Mutating an antibody Fv against a bacterial XRE-family regulator

The target is a bacterial DNA-binding transcriptional regulator with an XRE-family HTH domain: MGNTFFKEKIRRLREDKKLTMEQLAAEVNVTKSRVNMWENNGTVPRPDVLLKLARFFQVTTDDLLGNIPTTEENMRLNSIQRNLKKLTDSDLERAEAAMKLIFSDIWEEDMEKEEHGKL

The starting Fv, with VH and VL each numbered sequentially, is: VH: EVQLVESGGGLVQPGGSLRLSCAASGFDIDYNFIHWVRQAPGKGLEWVAYIDTGEGDKDYADSVKGRFTISADTSKNTAYLQMNSLRAEDTAVYYCARIRPSVITPDPSSYAYWGQGTLVTVSS VL: DIQMTQSPSSLSASVGDRVTITCRASQDISKYLAWYQQKPGKAPKLLIYSASSLQSGVPSRFSGSGSGTDFTLTISSLQPEDFATYYCQQNLSGKLTFGQGTKVEIK

All structures and binding outcomes here are predictions, untested by experiment.

Q: How does the VH E55R, VH R100Y variant fare against the target compared with the starting sequence?

A: It is predicted to fare worse. The mutations reverse a charge in CDR-H2 and remove one in CDR-H3. Neither Fv can be placed reliably on the target, so contacts cannot explain the result.

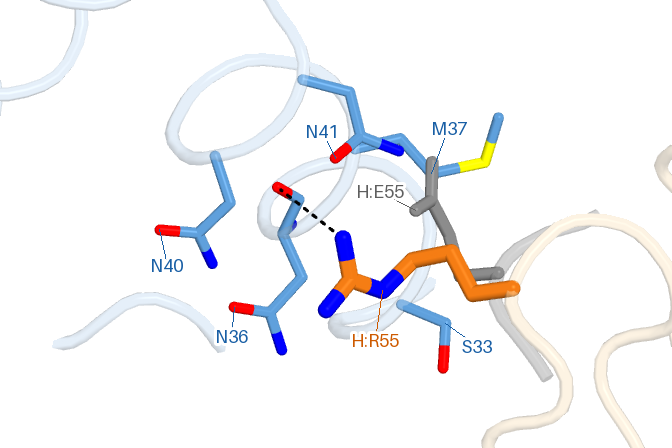
VH E55R near target S33, N36, M37, N40 and N41, with the old side chain overlaid in gray, the new one in orange and target residues in blue. These views use one predicted model apiece and draw its polar contacts as dashes; only those that persist from model to model count as bonds in the text.

Q: Would you expect VH E55P with VL K31N to destabilise the complex?

A: Yes, the complex is likely destabilised. Proline replaces a CDR-H2 acid and CDR-L1 loses a positive charge, but the binding mode remains too uncertain to say why this hurts.

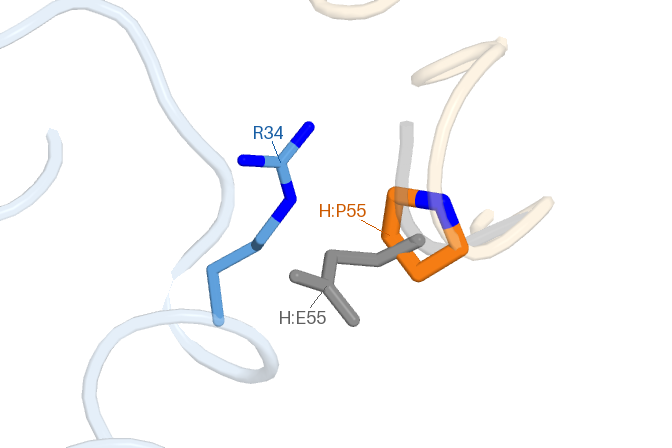
VH E55P near target R34, with the parent overlaid on the variant's pose.

Q: If VH P101R and VL G94H are made, does binding suffer?

A: No, predicted binding improves, and this becomes the parent sequence. A defined pose emerges, with VH R101 in CDR-H3 hydrogen bonding to the backbone of target A25 and V30 and resting against A26. VL H94 in CDR-L3 only grazes target T31 and K32. Arginine's reach and hydrogen-bond donors plausibly suit this exposed backbone, though neither mutation is tested alone.

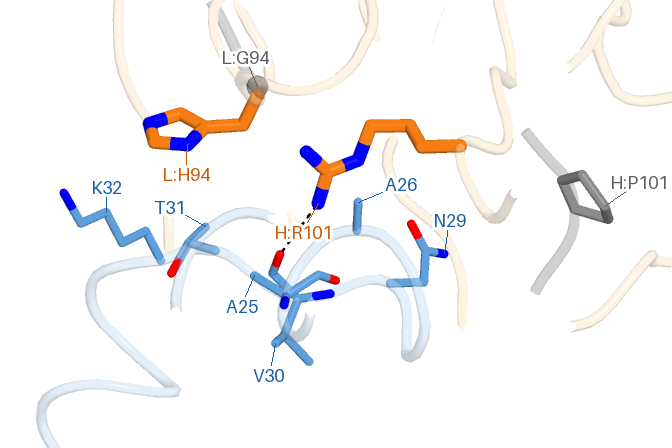
VH P101R and VL G94H with target A25, A26 and N29 to K32, the parent overlaid on the new pose.

Q: What happens to affinity when VH V103A and VH I104A are introduced?

A: Predicted affinity falls, and the pose becomes uncertain. In the parent, both CDR-H3 residues bond through their backbones to target E27, and VH I104 lies against target E27 and F56. Alanine keeps those backbone groups, so the loss of hydrophobic bulk is a likelier cause.

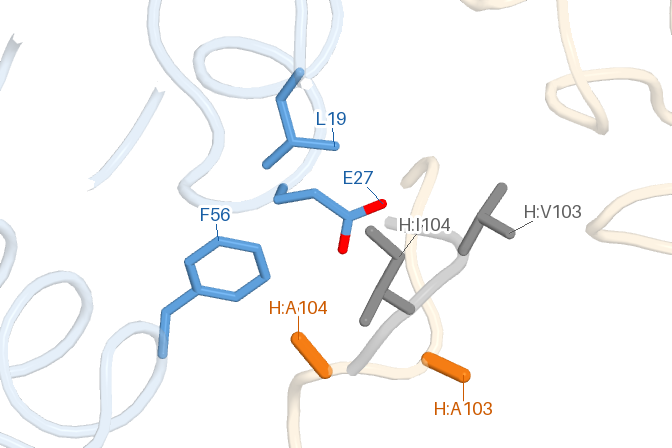
VH V103A and VH I104A overlaid on the parent's pose, beside target L19, E27 and F56.

Q: Would swapping the parent sequence for the VH G54R, VL S93H variant improve our hit?

A: No, it is a predicted setback, with no dependable docking. The parent's VH G54 makes a backbone hydrogen bond to target R46, and VL S93 bonds to target E22. A new arginine may crowd and repel target R46, while histidine may not fit serine's place.

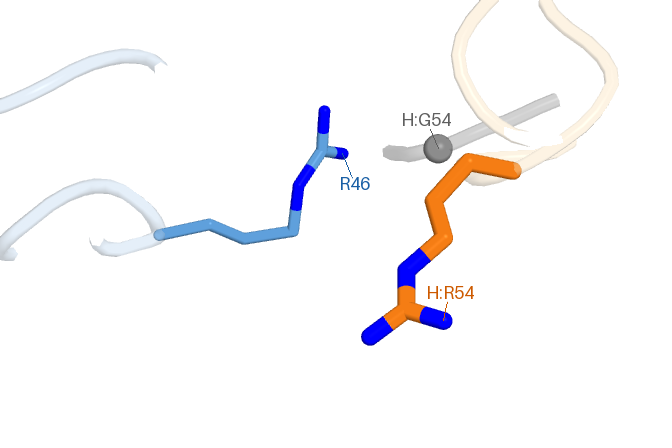
VH G54R beside target R46.

Q: Would VH D30G with VL L92R hurt how this binder sticks to the target?

A: Yes, it is predicted to hurt badly, leaving no clear pose. VH D30 only brushes target R46, whereas VL L92 sits against the target helix at E22 and Q23. Arginine may spoil that close fit despite the nearby acid, although this pair cannot separate the two effects.

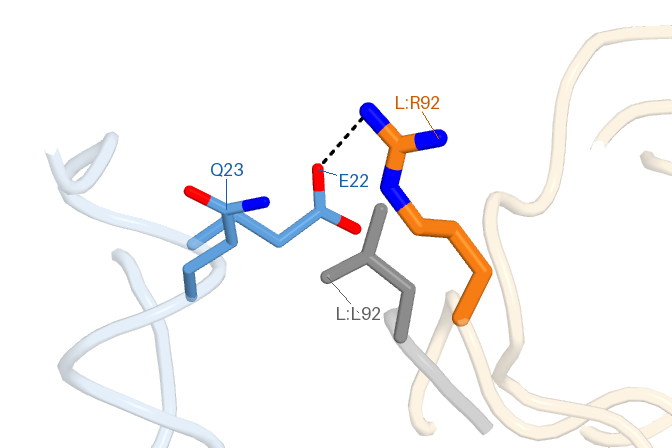
VL L92R beside target E22 and Q23.

Q: How does the VH F33P, VH S102G variant compare with the parent sequence?

A: It is predicted to fare far better and becomes the parent sequence. In CDR-H1, VH F33 covers target N29, V30 and T31, while proline meets only N29. VH S102 leans on target E27, while glycine just skims A26 and E27. Elsewhere, VH E55 gains a hydrogen bond to the target R46 backbone, VH R101 trades its bond to target A25 for one to N29, and VH D57 lets go of target T31. The smaller residues may together let neighbouring polar groups settle more favourably.

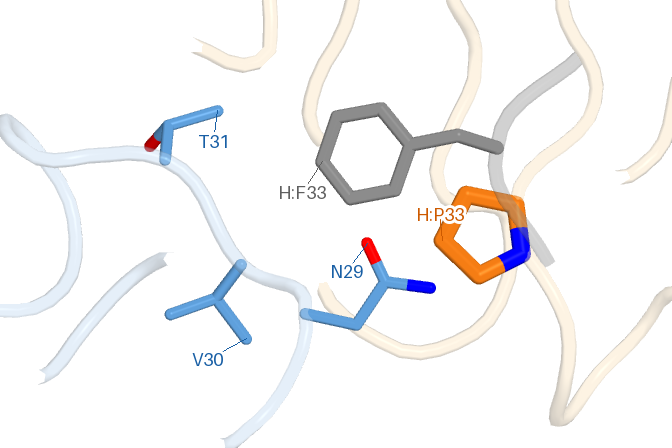
VH F33P with target N29, V30 and T31.

Q: Would you expect VH Y31I with VL H94Y to destabilise the complex?

A: Yes, it is likely destabilised. VH Y31 lies against target R46 and D48, but isoleucine reaches only D48, and VH E55 loses its bond to the target R46 backbone. Either ring at VL 94 contacts target T31. Aromatic rings pair well with arginine, so a looser hold on target R46 may be responsible.

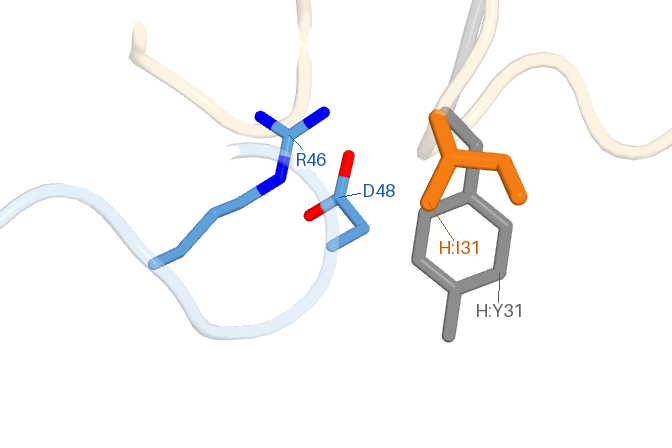
VH Y31I with target R46 and D48.

Q: If VH D57N and VL S93G are made, does binding suffer?

A: Yes, predicted binding suffers greatly. VH D57 forms a salt bridge with target R34, whereas neutral asparagine only grazes T31 and R34. VL 93 loses its faint contact with target E22, and VH E55 loosens on target R46. New bonds from VL S30 and VL Y32 to target Q23 apparently cannot compensate.

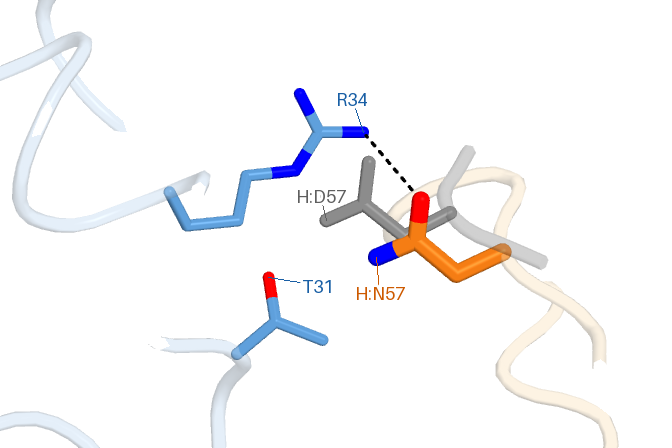
VH D57N with target T31 and R34.

Q: What happens to affinity when VH G102L and VH V103I are introduced?

A: Predicted affinity falls sharply, and the Fv has no reliable placement. The parent's VH G102 sits beside target A26 and E27, with the VH V103 backbone bonded to target E27. Larger side chains may push CDR-H3 away from this helix.

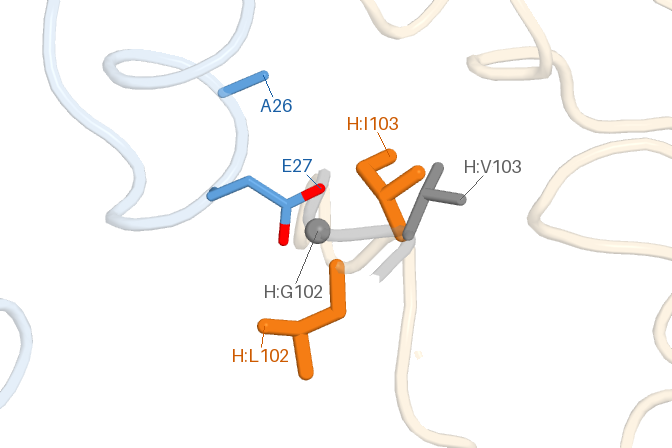
VH G102L and VH V103I overlaid on the parent's pose, beside target A26 and E27.

Q: Would switching to the VH E55M, VH I104N variant improve our hit?

A: No, a setback is predicted. Methionine keeps the packing against target R34 and R46, but loses both salt bridges and the bond to the R46 backbone. VH N104 retains isoleucine's contacts with target E27 and F56. Lost charge pairing and a polar amide beside phenylalanine could both contribute.

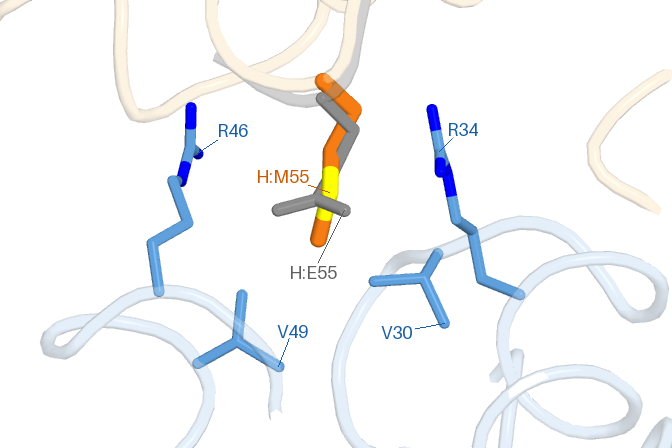
VH E55M with target V30, R34, R46 and V49, the parent overlaid on the new pose.

Q: Would VH D30G with VH T53A hurt how this binder sticks?

A: No, it is predicted to help, and this becomes the parent sequence. VH 30 bonds to target R46 through its backbone before and after, which needs no side chain. Neither residue at VH 53 touches the target consistently. The contacts do not explain the gain.

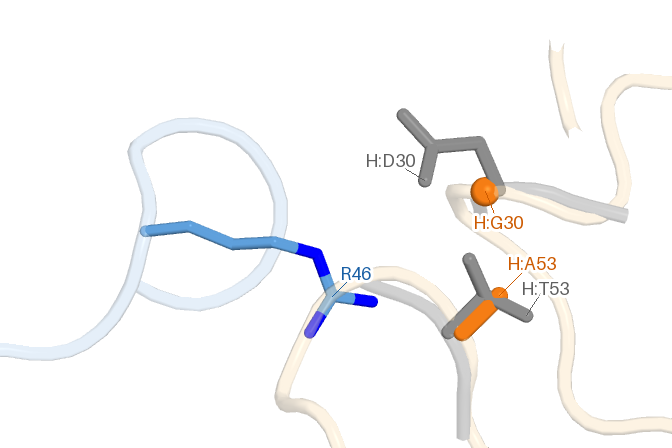
VH D30G and VH T53A with target R46.

Q: How does the VH D52H, VH G102H variant fare relative to the parent sequence?

A: It is predicted to fare far worse, and the Fv shifts on the target. VH D52's salt bridge to target R46 gives way to glancing histidine contacts with target N29, D48 and V49, while VH H102 finds no lasting partner. VH E55 also loses its bridge to target R46, and VH R101 its bond to target N29. Both lost charge and added bulk are plausible causes.

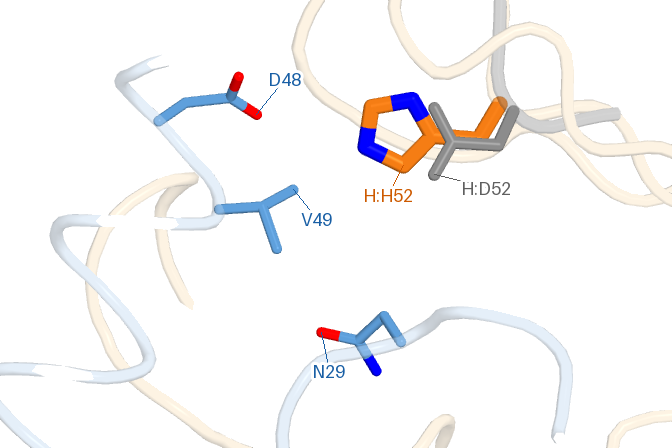
VH D52H with target N29, D48 and V49, the parent overlaid on the new pose.

Q: Would you expect VH D57Y with VH D107G to destabilise the complex?

A: Yes, it is likely much less stable, and its geometry is unresolved. Tyrosine cannot reproduce VH D57's salt bridge to target R34. That may matter more than removing VH D107, which only brushes target K52.

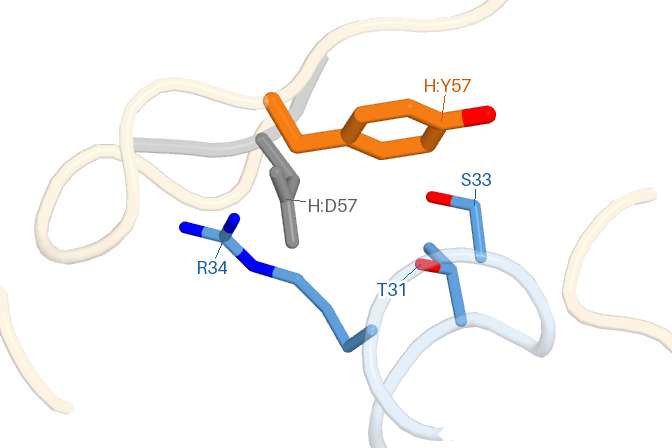
VH D57Y with target T31, S33 and R34.

Q: If VH V103I and VL H94Q are made, does binding suffer?

A: Yes, predicted binding suffers severely. VH I103 keeps the backbone bond to target E27. VL H94 rests on target T31, but glutamine merely skims N29 and V30, and VH E55 loses its bond to the target R46 backbone. The missing ring may matter, yet both variants containing VH V103I do poorly, so either mutation could be responsible.

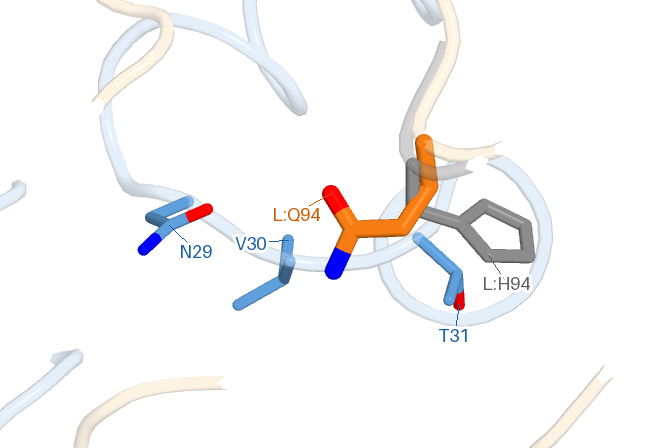
VL H94Q with target N29, V30 and T31.

Q: What happens to affinity when VH D57N and VL S93G are introduced into the current parent sequence?

A: Predicted affinity again falls steeply. The VH 57 salt bridge to target R34 and the faint VL 93 contact with target E22 disappear, as does the VH I104 backbone bond to target E27. CDR-L1 gains bonds to target Q23 and a salt bridge from VL K31 to target E27, which seem a poor exchange.

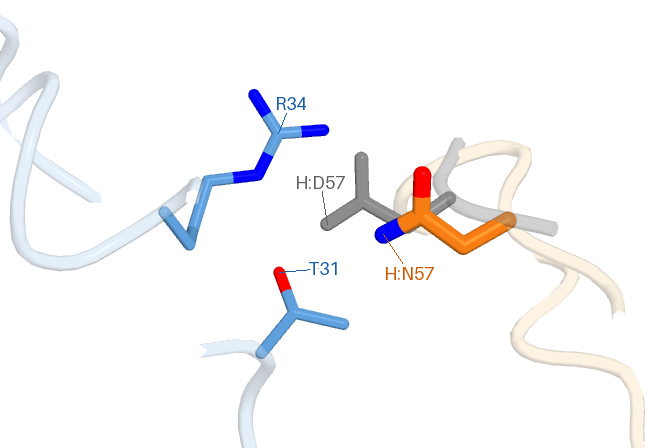
VH D57N beside target T31 and R34.

Q: Would swapping the parent sequence for the VH T105S, VL Y32R variant improve our hit?

A: No, it is a large predicted setback, without a trustworthy pose. VL Y32 lies across target Q23, A26 and E27 and hydrogen bonds to E27, while VH T105 hardly reaches target E27 and F56. Arginine's complementary charge may be no substitute for a ring fitted against the helix.

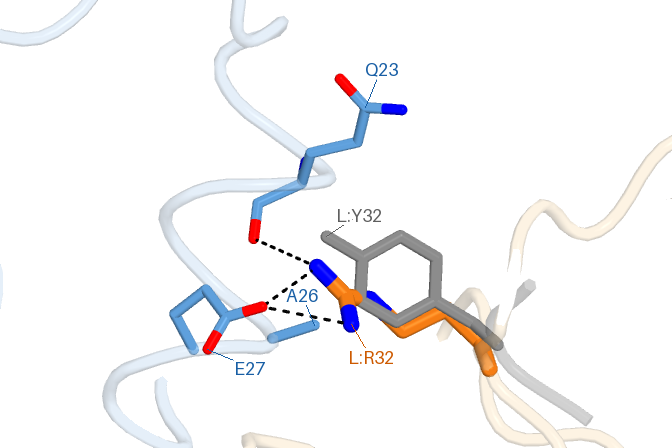
VL Y32R with target Q23, A26 and E27.

The best design carries VH D30G, F33P, T53A, P101R and S102G, plus VL G94H. It has a confidently modelled interface and is predicted to bind far better than the start: VH: EVQLVESGGGLVQPGGSLRLSCAASGFDIGYNPIHWVRQAPGKGLEWVAYIDAGEGDKDYADSVKGRFTISADTSKNTAYLQMNSLRAEDTAVYYCARIRRGVITPDPSSYAYWGQGTLVTVSS VL: DIQMTQSPSSLSASVGDRVTITCRASQDISKYLAWYQQKPGKAPKLLIYSASSLQSGVPSRFSGSGSGTDFTLTISSLQPEDFATYYCQQNLSHKLTFGQGTKVEIK

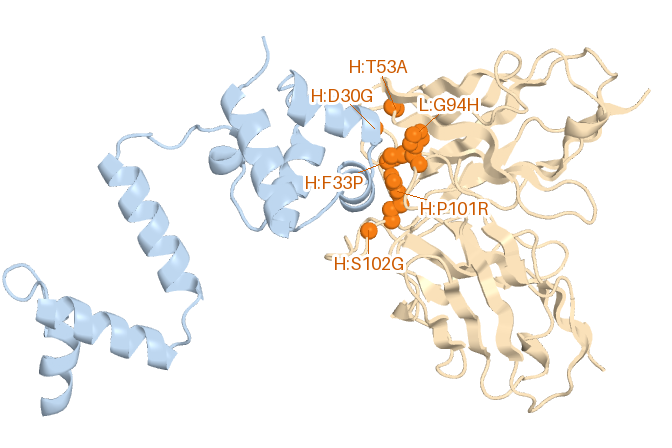
The final complex, with the target pale blue, the binder pale orange and side chains that differ from the start as orange spheres.

Against this target, the predictions favour an acidic CDR-H2, with VH D52, E55 and D57 pairing with target R34 and R46. In CDR-H3 they favour VH R101 bonding to the target loop at N29 and V30, a tiny residue at VH 102, backbone bonds from VH V103 and I104 to target E27, and hydrophobic VH I104 against target L19 and F56. VL Y32 and L92 supply aromatic and aliphatic surfaces for the target helix spanning E22 to E27. Compact VH P33 meets target N29, the rings of VH Y50 and VL H94 meet target T31, and VH Y31 meets target D48.

The predictions disfavour neutralising the CDR-H2 acids, enlarging VH 102 or 103, making VH 104 small or polar, and placing arginine at VH 54, VL 32 or VL 92. Because every variant pairs two mutations, each single-position preference remains an inference.